The target is a carrier domain-containing protein from Lachnospiraceae.

Target sequence: MKIYDFLLEKFIEMGFQEQELLGKEEFYELNLSSLEKVDLILAIQEKYGVTLELAELESMNIDTLEKYISRRE

Starting antibody Fv, each chain numbered sequentially: VH: QVQLVQSGAEVKKPGASVKVSCKASGYTFTFRSMHWVRQAPGQGLEWMGRINPRNGGAKYAPRLQDRVTMTRDTSTSTVYMELSSLRSEDTAVYYCASKYRGRDYWGQGTTVTVSS VL: DVVMTQSPLSLPVTLGQPASISCKSSQSLVNSYGITFLNWFQQRPGQSPRRLIYQASDRSPGVPDRFSGSGSGTDFTLKISRVEAEDVGVYYCLQHFNQQPLFGQGTRLEIK

Computed backbone of the complex, before any changes:
């Protein structure tokens, strides 16, 4: 599974539709709950061995997060 | 189609308060922050703050934080911006704005005139 | 306390010629992951603002490729390769480092 497809799957589980992510808005604009952010960080760590802080995640979008993971896995 | 529709123009005296509404349609209201930006006549843009409609939490520009309050009503998909202790320099067009699917959507603007 | 400075504040340009607008920040707008928190907005006369560029260099959907953004750290540039009549308006840079937006003063672009 490509990193993008993994990330997309996680956002769909949160209740987003795919088209809501195509605009590449930063995650702080998407109003994720604290639990959703923590769950995403943990899922990335488990799948790819990559560590993220909450504040770092909020400043990313799906494309920059995909690049961040791909550079560090 | 995304639309942001704001309440009408207001004329206020110094020391009063104004409450501007912004009704959103065409997207899931709670999944996007709503920003407020104002523009005084002949001046540049000033970011005032944003509200998270999902939980009602707001963040304000430090210059305005003592006088601005943002709220929302999820049942009507409407955000509100209230500015208190109005001064003549608060005369401006007030915009709500949101980002959705890579585009910015702006309300039509609400002119607030503060005159003695 | 970030300070944003645009130059020039007024930019008369001959139709069909290039235009260049500078935006300088008192602090770096690039985080430790290489993400740049600088956007460019256009406001045509009588209209609400429109985002042209996000992350210093990425064009928003529907923005013509004659608009380009560049820069690093503290110094940013918006270029228009060939100015058209519809480009008249005011251009703003916006920094949003630490999720607290601040606009530059604006650059008024006019056809001379």
């Amino acid at each position: 599974m490509k990193i993008y497809d993994f990330l997309l799957e996680k956002f769909i589980e949160m209740g987003f539709q795919e088209q809501e992510l195509l605009g590449k808005e930063e995650f702080y604009e998407l109003n994720l709950s604290s639990l959703e952010k923590v769950d995403l960080i943990l899922a990335i760590q488990e799948k790819y061995g990559v560590t993220l802080e909450l504040a770092e995640l909020e400043s990313m979008n799906i494309d920059t997060l995909e690049k961040y993971i791909s550079r560090r896995e | 189609q995304v639309q942001l529709v704001q309440s009408g123009a207001e004329v206020k005296k110094p020391g009063a308060s104004v409450k501007v509404s912004c009704k959103a349609s065409g997207y899931t209201f709670t999944f996007r922050s709503m920003h407020w930006v104002r523009q005084a006549p002949g001046q540049g843009l000033e970011w005032m703050g944003r509200i998270n409609p999902r939980n009602g939490g707001a963040k304000y520009a430090p210059r305005l934080q003592d006088r601005v309050t943002m709220t929302r009503d999820t049942s009507t998909s409407t955000v509100y911006m209230e500015l208190s202790s109005l001064r003549s320099e608060d005369t401006a067009v007030y915009y709500c704005a949101s980002k959705y699917r890579g585009r910015d959507y702006w309300g039509q603007g609400t002119t607030v005139t503060v005159s003695s | 306390d970030v300070v944003m400075t645009q130059s020039p504040l007024s930019l008369p340009v001959t139709l069909g010629q290039p235009a260049s607008i500078s935006c300088k920040s008192s602090q770096s707008l690039v985080n430790s992951y290489g993400i740049t928190f600088l956007n460019w907005f256009q406001q045509r006369p009588g209209q609400s603002p429109r985002r042209l560029i996000y992350q210093a260099s990425d064009r928003s959907p529907g923005v013509p490729d004659r608009f380009s953004g560049s820069g690093s750290g503290t110094d940013f540039t918006l270029k228009i390769s060939r100015v058209e009549a519809e480009d008249v308006g005011v251009y703003y840079c916006l920094q949003h480092f630490n999720q607290q937006p601040l606009f530059g003063q604006g650059t008024r672009l006019e056809i001379k």

Every structure and effect on binding described here comes from computation, not experiment.

## Mutant 1

Problem: What follows from heavy R to I at position 50 (CDR-H2) and R to K at position 101 (CDR-H3)?

Solution: Predicted affinity decreases sharply. Heavy R50 packs against target Y28, while heavy R101 contacts target Q19 and hydrogen-bonds through its backbone to E25. The mutant has no reliable pose, so its contacts are unknown.

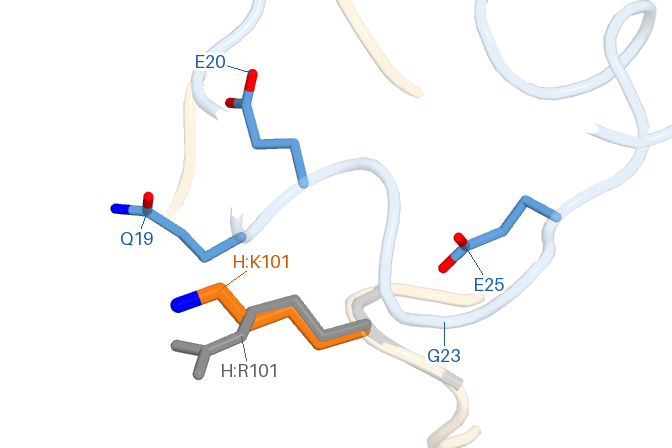
Heavy R to K at position 101 near target Q19 and E25, with the old side chain gray, the new orange and the target blue. The close-ups each come from a single predicted structure, whose polar contacts are dashed; the text follows the consensus of the predictions, so the two can differ.

## Mutant 2

Problem: How about heavy H to D at position 35 (CDR-H1) with R to S at position 54 (CDR-H2)?

Solution: This is far inferior by the score, and its pose is uncertain. Heavy H35 hydrogen-bonds to target E29, and heavy R54 salt-bridges target E36. Adding an acid and removing a base plausibly suits these carboxylates poorly.

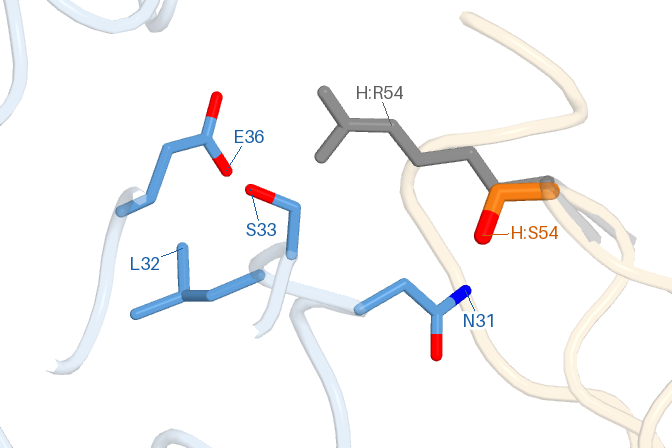
Heavy R to S at position 54, overlaid on the earlier pose, near target N31 and E36.

## Mutant 3

Problem: Does light Y to F at position 33 (CDR-L1) matter?

Solution: Predicted affinity is essentially unchanged. The ring still packs against target E56, M60 and Y68, so the lost hydrogen bond to E56 seems dispensable. The working design keeps Y.

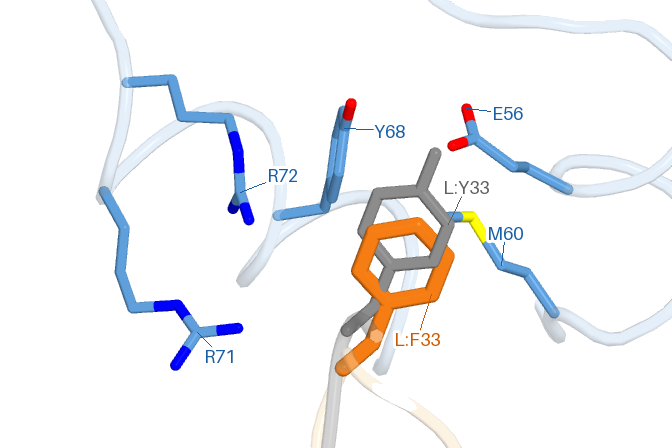
Light Y to F at position 33 near target E56, M60 and Y68.

## Mutant 4

Problem: What about heavy F to Y at position 31 (CDR-H1) and R to W at position 50?

Solution: Predicted affinity decreases. The original residues rest against target F16 and Y28, respectively. Both replacements are bulkier, but without a dependable pose, crowding is only a guess.

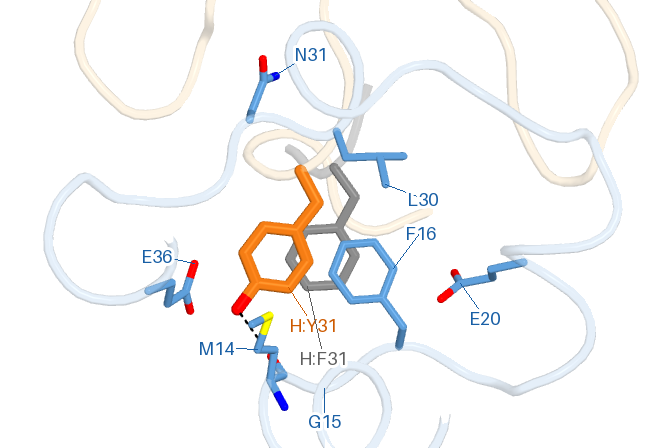
Heavy F to Y at position 31 near target F16.

## Mutant 5

Problem: How does heavy R to Q at position 54 fare with Y to R at position 100 (CDR-H3)?

Solution: The pair is inferior by the score and cannot be placed confidently. Heavy Y100 only grazes the target, whereas heavy R54 bonds to target N31 and E36. Neutral Q cannot keep the E36 salt bridge, which may contribute.

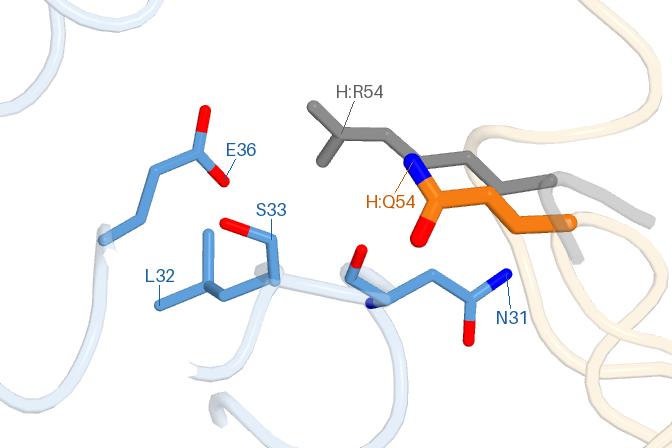
Heavy R to Q at position 54 near target N31 and E36.

## Mutant 6

Problem: What results from heavy S to N at position 33 (CDR-H1) and R to F at position 54?

Solution: Predicted affinity decreases, with no trustworthy pose. Heavy S33 hydrogen-bonds to target E29 and N31. F cannot replace heavy R54's polar side-chain bonds, though the two mutations' effects are inseparable.

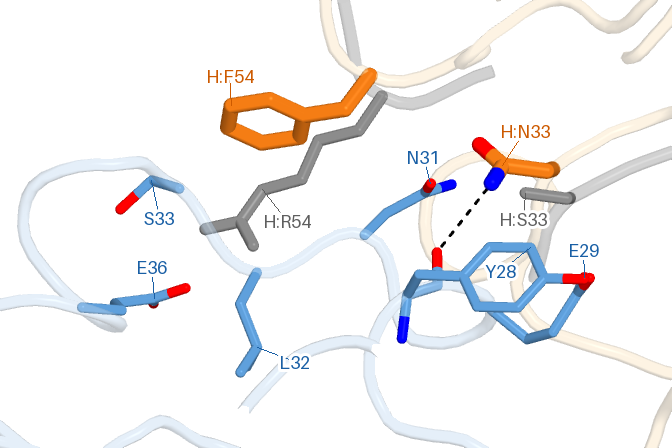
Heavy S to N at position 33 and R to F at position 54 near target E29, N31 and E36.

## Mutant 7

Problem: What does heavy G to L at position 102 (CDR-H3) do?

Solution: It causes a large decrease in predicted affinity. Heavy G102's backbone hydrogen-bonds to target E25. The new pose is unreliable, but a side chain may obstruct that close approach.

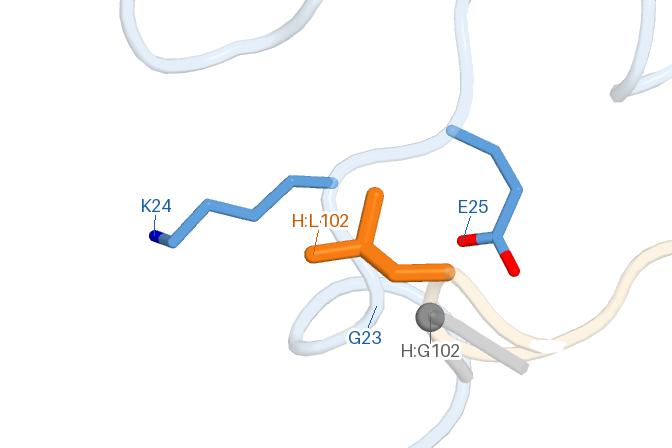
Heavy G to L at position 102 near target G23, K24 and E25.

## Mutant 8

Problem: What if heavy T to L at position 28 (CDR-H1) accompanies light N to L at position 31 (CDR-L1)?

Solution: The mutant is far inferior by the score and lacks a credible pose. The originals merely brush target E20 and S59, respectively, so contacts do not explain the loss.

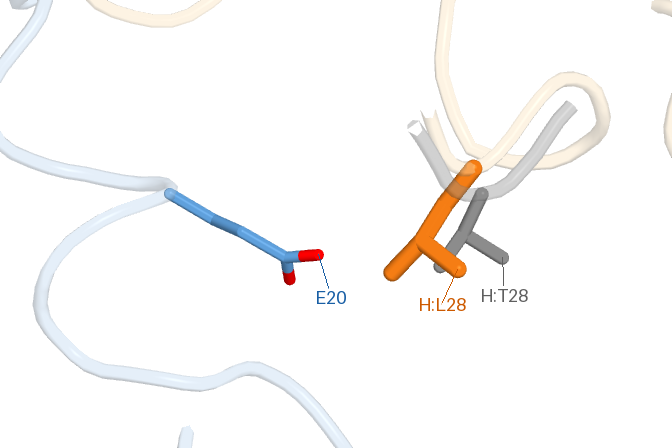
Heavy T to L at position 28 near target E20.

## Mutant 9

Problem: What is the effect of heavy N to Q at position 52 (CDR-H2)?

Solution: Predicted affinity decreases steeply, and the pose is uncertain. Heavy N52 packs against and hydrogen-bonds to target N31. Q keeps the amide but adds a carbon, suggesting that reach matters here.

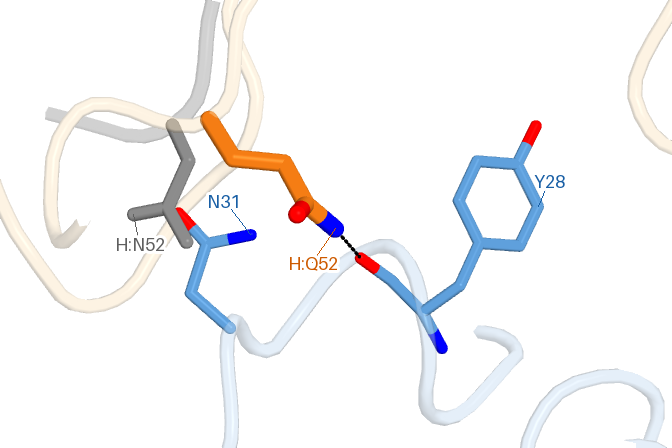
Heavy N to Q at position 52 near target Y28 and N31.

## Mutant 10

Problem: What comes of heavy K to R at position 99 (CDR-H3) with light Y to F at position 54 (framework)?

Solution: Predicted affinity increases greatly, and both mutations enter the working design. Heavy position 99 switches its salt bridge from target E29 to E25, perhaps helped by R's longer reach. Light F54 packs against target K24, which Y only skimmed. Heavy Y100 and R101 also gain hydrogen bonds to target E20 and Q17, respectively. Neither mutation can be credited alone.

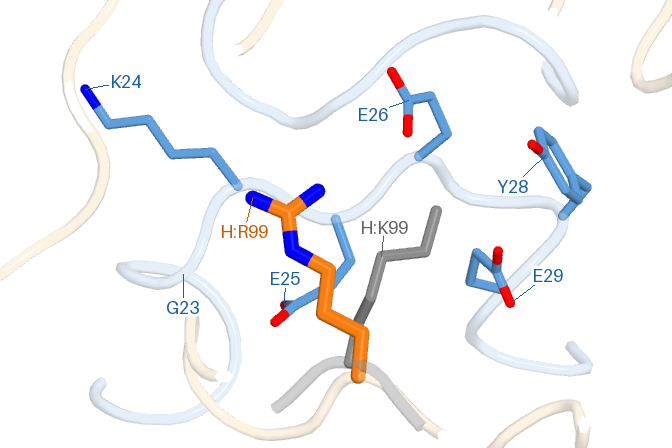
Heavy K to R at position 99 near target E25 and E29.

## Mutant 11

Problem: How does heavy F to R at position 31 compare?

Solution: It is superior by the score and is carried forward. In the working design, F has only glancing contacts. R packs against target F16, hydrogen-bonds to the backbones of M14 and N31, and salt-bridges E36. Its long, charged side chain apparently suits this mixed surface, outweighing losses that include heavy Y100's bond to target E20.

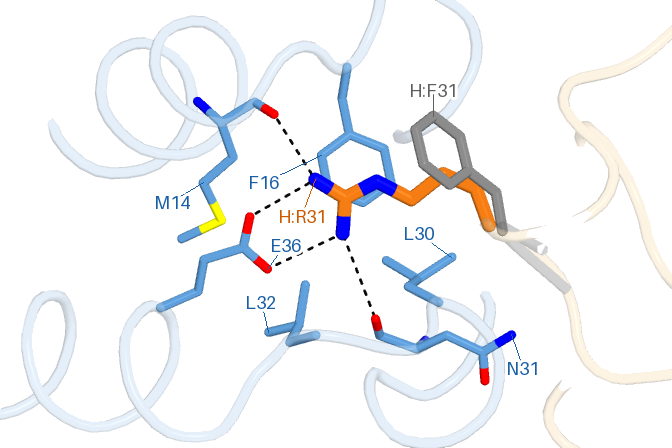
Heavy F to R at position 31 near target M14, F16, N31 and E36.

## Mutant 12

Problem: What about heavy R to Y at position 32 (CDR-H1) and light I to L at position 35 (CDR-L1)?

Solution: Predicted affinity decreases substantially. Heavy Y32 still contacts target E20, L30 and N31 but loses the salt bridge to E25. Light L35 keeps target T64 and adds M60, so the missing charge is the likelier cause.

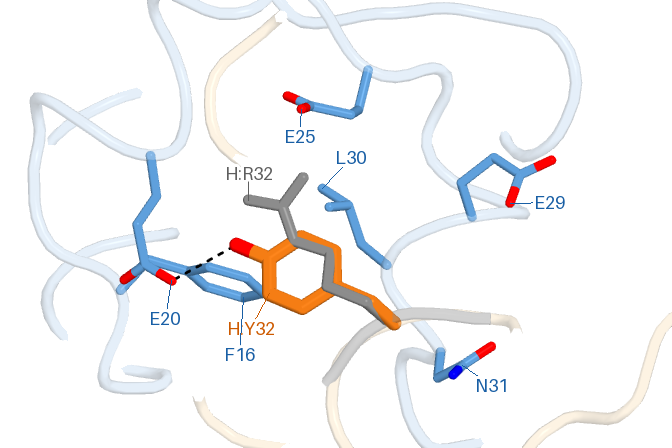
Heavy R to Y at position 32 near target E20, E25 and L30.

## Mutant 13

Problem: What follows from heavy G to R at position 102 and light N to Y at position 31?

Solution: The result is inferior by the score. Heavy R102 reaches target L22 and G23, but heavy positions 101 and 102 both lose their backbone bonds to target E25, suggesting a displaced loop. Light Y31, like N, hardly contacts target S59.

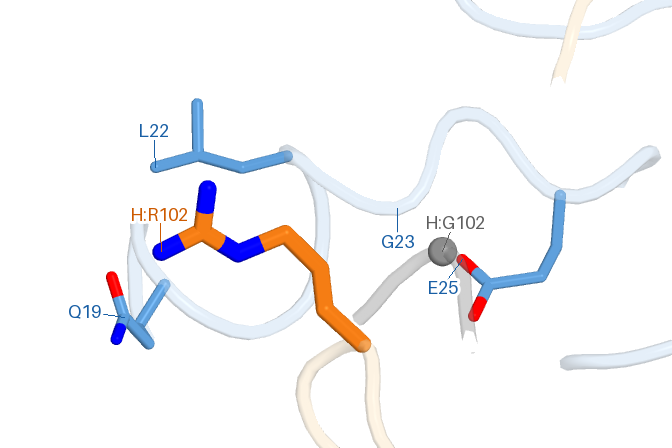
Heavy G to R at position 102 near target L22, G23 and E25.

## Mutant 14

Problem: And heavy G to D at position 102 with light F to I at position 37 (CDR-L1)?

Solution: Predicted affinity decreases sharply. Heavy D102 touches target L22, but both backbone bonds to E25 vanish, as do those from heavy R32 and S33 to target N31 and E29. Light I37 gives up F's packing against target S59. Charge repulsion may compound the cost of replacing G.

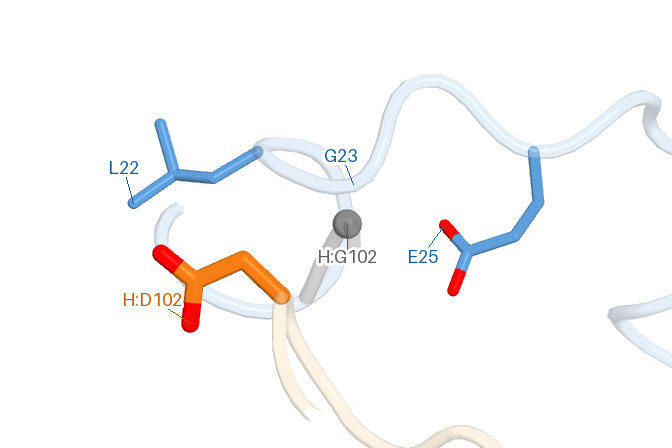
Heavy G to D at position 102 near target L22 and E25.

## Mutant 15

Problem: What does light F to N at position 37 do?

Solution: Predicted affinity decreases. N hydrogen-bonds to target E26 instead of packing against S59. Despite further new bonds elsewhere, the aromatic ring seems worth more.

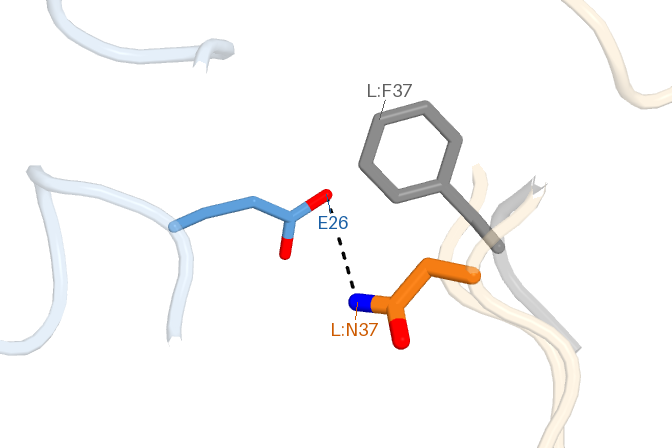
Light F to N at position 37 near target E26, with the old binder overlaid on the new pose.

## Mutant 16

Problem: How does heavy S to A at position 33 combine with G to L at position 102?

Solution: Together they are inferior by the score. Heavy A33 loses the hydrogen bonds to target E29 and N31. Heavy L102 packs against target L22, K24 and E25 but forfeits its backbone bond, and heavy R99 loses its bridge to target E25. Extra packing apparently cannot compensate.

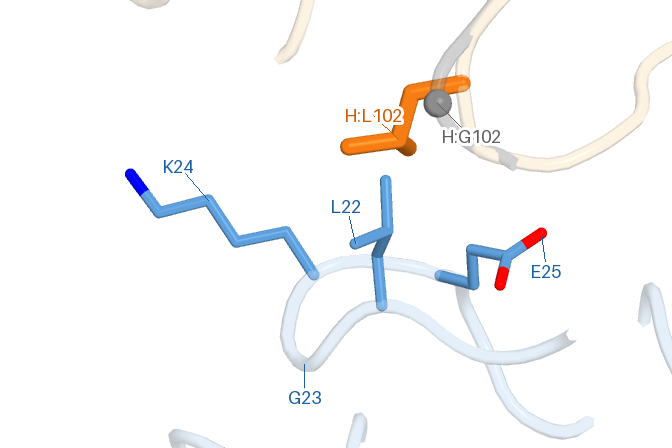
Heavy G to L at position 102 near target L22, K24 and E25.

## Mutant 17

Problem: What results from heavy S to N at position 33 and light I to H at position 35?

Solution: Predicted affinity increases, and both mutations are kept. Heavy N33 hydrogen-bonds to target E29 and N31 and adds the Y28 backbone. Light I35 packed only against target T64, whereas H hydrogen-bonds to E26 and T64 and also contacts M60 and N61. These polar gains, from either or both mutations, seem to outweigh losses including heavy R99's bridge to target E25. Heavy N33 also appeared in mutant 6, so that decrease may reflect replacing heavy R54.

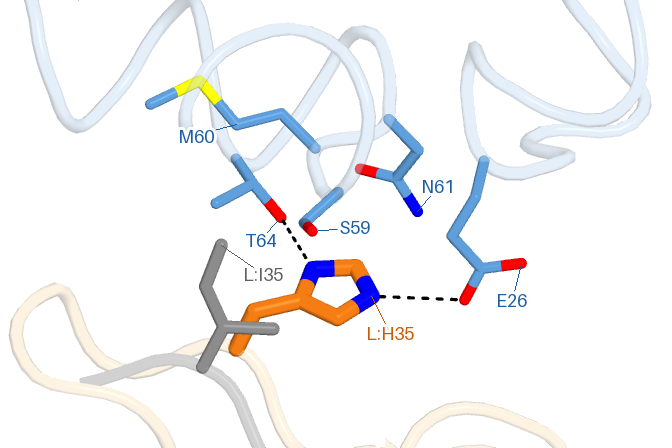
Light I to H at position 35 near target E26, M60, N61 and T64.

## What the target wants

Mutant 17 is the best design overall, far superior to the start by the score, with a confidently modelled interface.

Final sequence: VH: QVQLVQSGAEVKKPGASVKVSCKASGYTFTRRNMHWVRQAPGQGLEWMGRINPRNGGAKYAPRLQDRVTMTRDTSTSTVYMELSSLRSEDTAVYYCASRYRGRDYWGQGTTVTVSS VL: DVVMTQSPLSLPVTLGQPASISCKSSQSLVNSYGHTFLNWFQQRPGQSPRRLIFQASDRSPGVPDRFSGSGSGTDFTLKISRVEAEDVGVYYCLQHFNQQPLFGQGTRLEIK

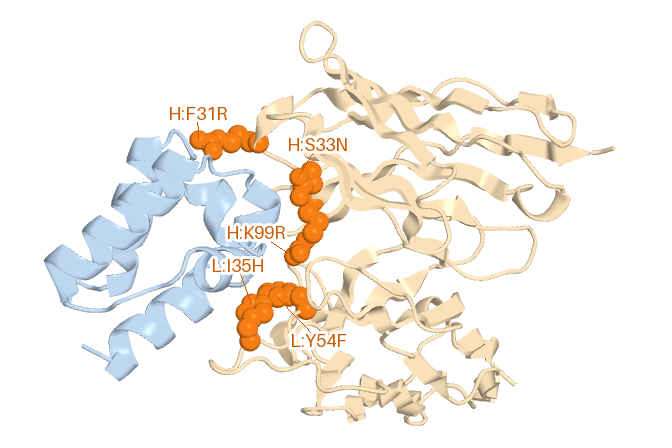
The final complex, target pale blue and binder pale orange, with side chains differing from the start as orange spheres.

The predictions favor positive charge facing the target's acids: heavy R31 and R54 at target E36, heavy R32 at target E20 and E25, and heavy R99, now bridging target E26. They favor compact polar side chains at heavy N33, H35 and N52 around target E29 and N31, and G at heavy 102, whose backbone meets target E25.

On the light chain, they favor rings: Y or F at 33 against target M60 and Y68, H35 between target E26 and T64, F37 against target S59, and F54 against target K24. Several of these preferences rest on paired mutations.

The predictions argue against any tested side chain at heavy 102, lengthening heavy N52, removing the ring at light 37, and, less certainly, losing the charge at heavy 32, 50 or 54.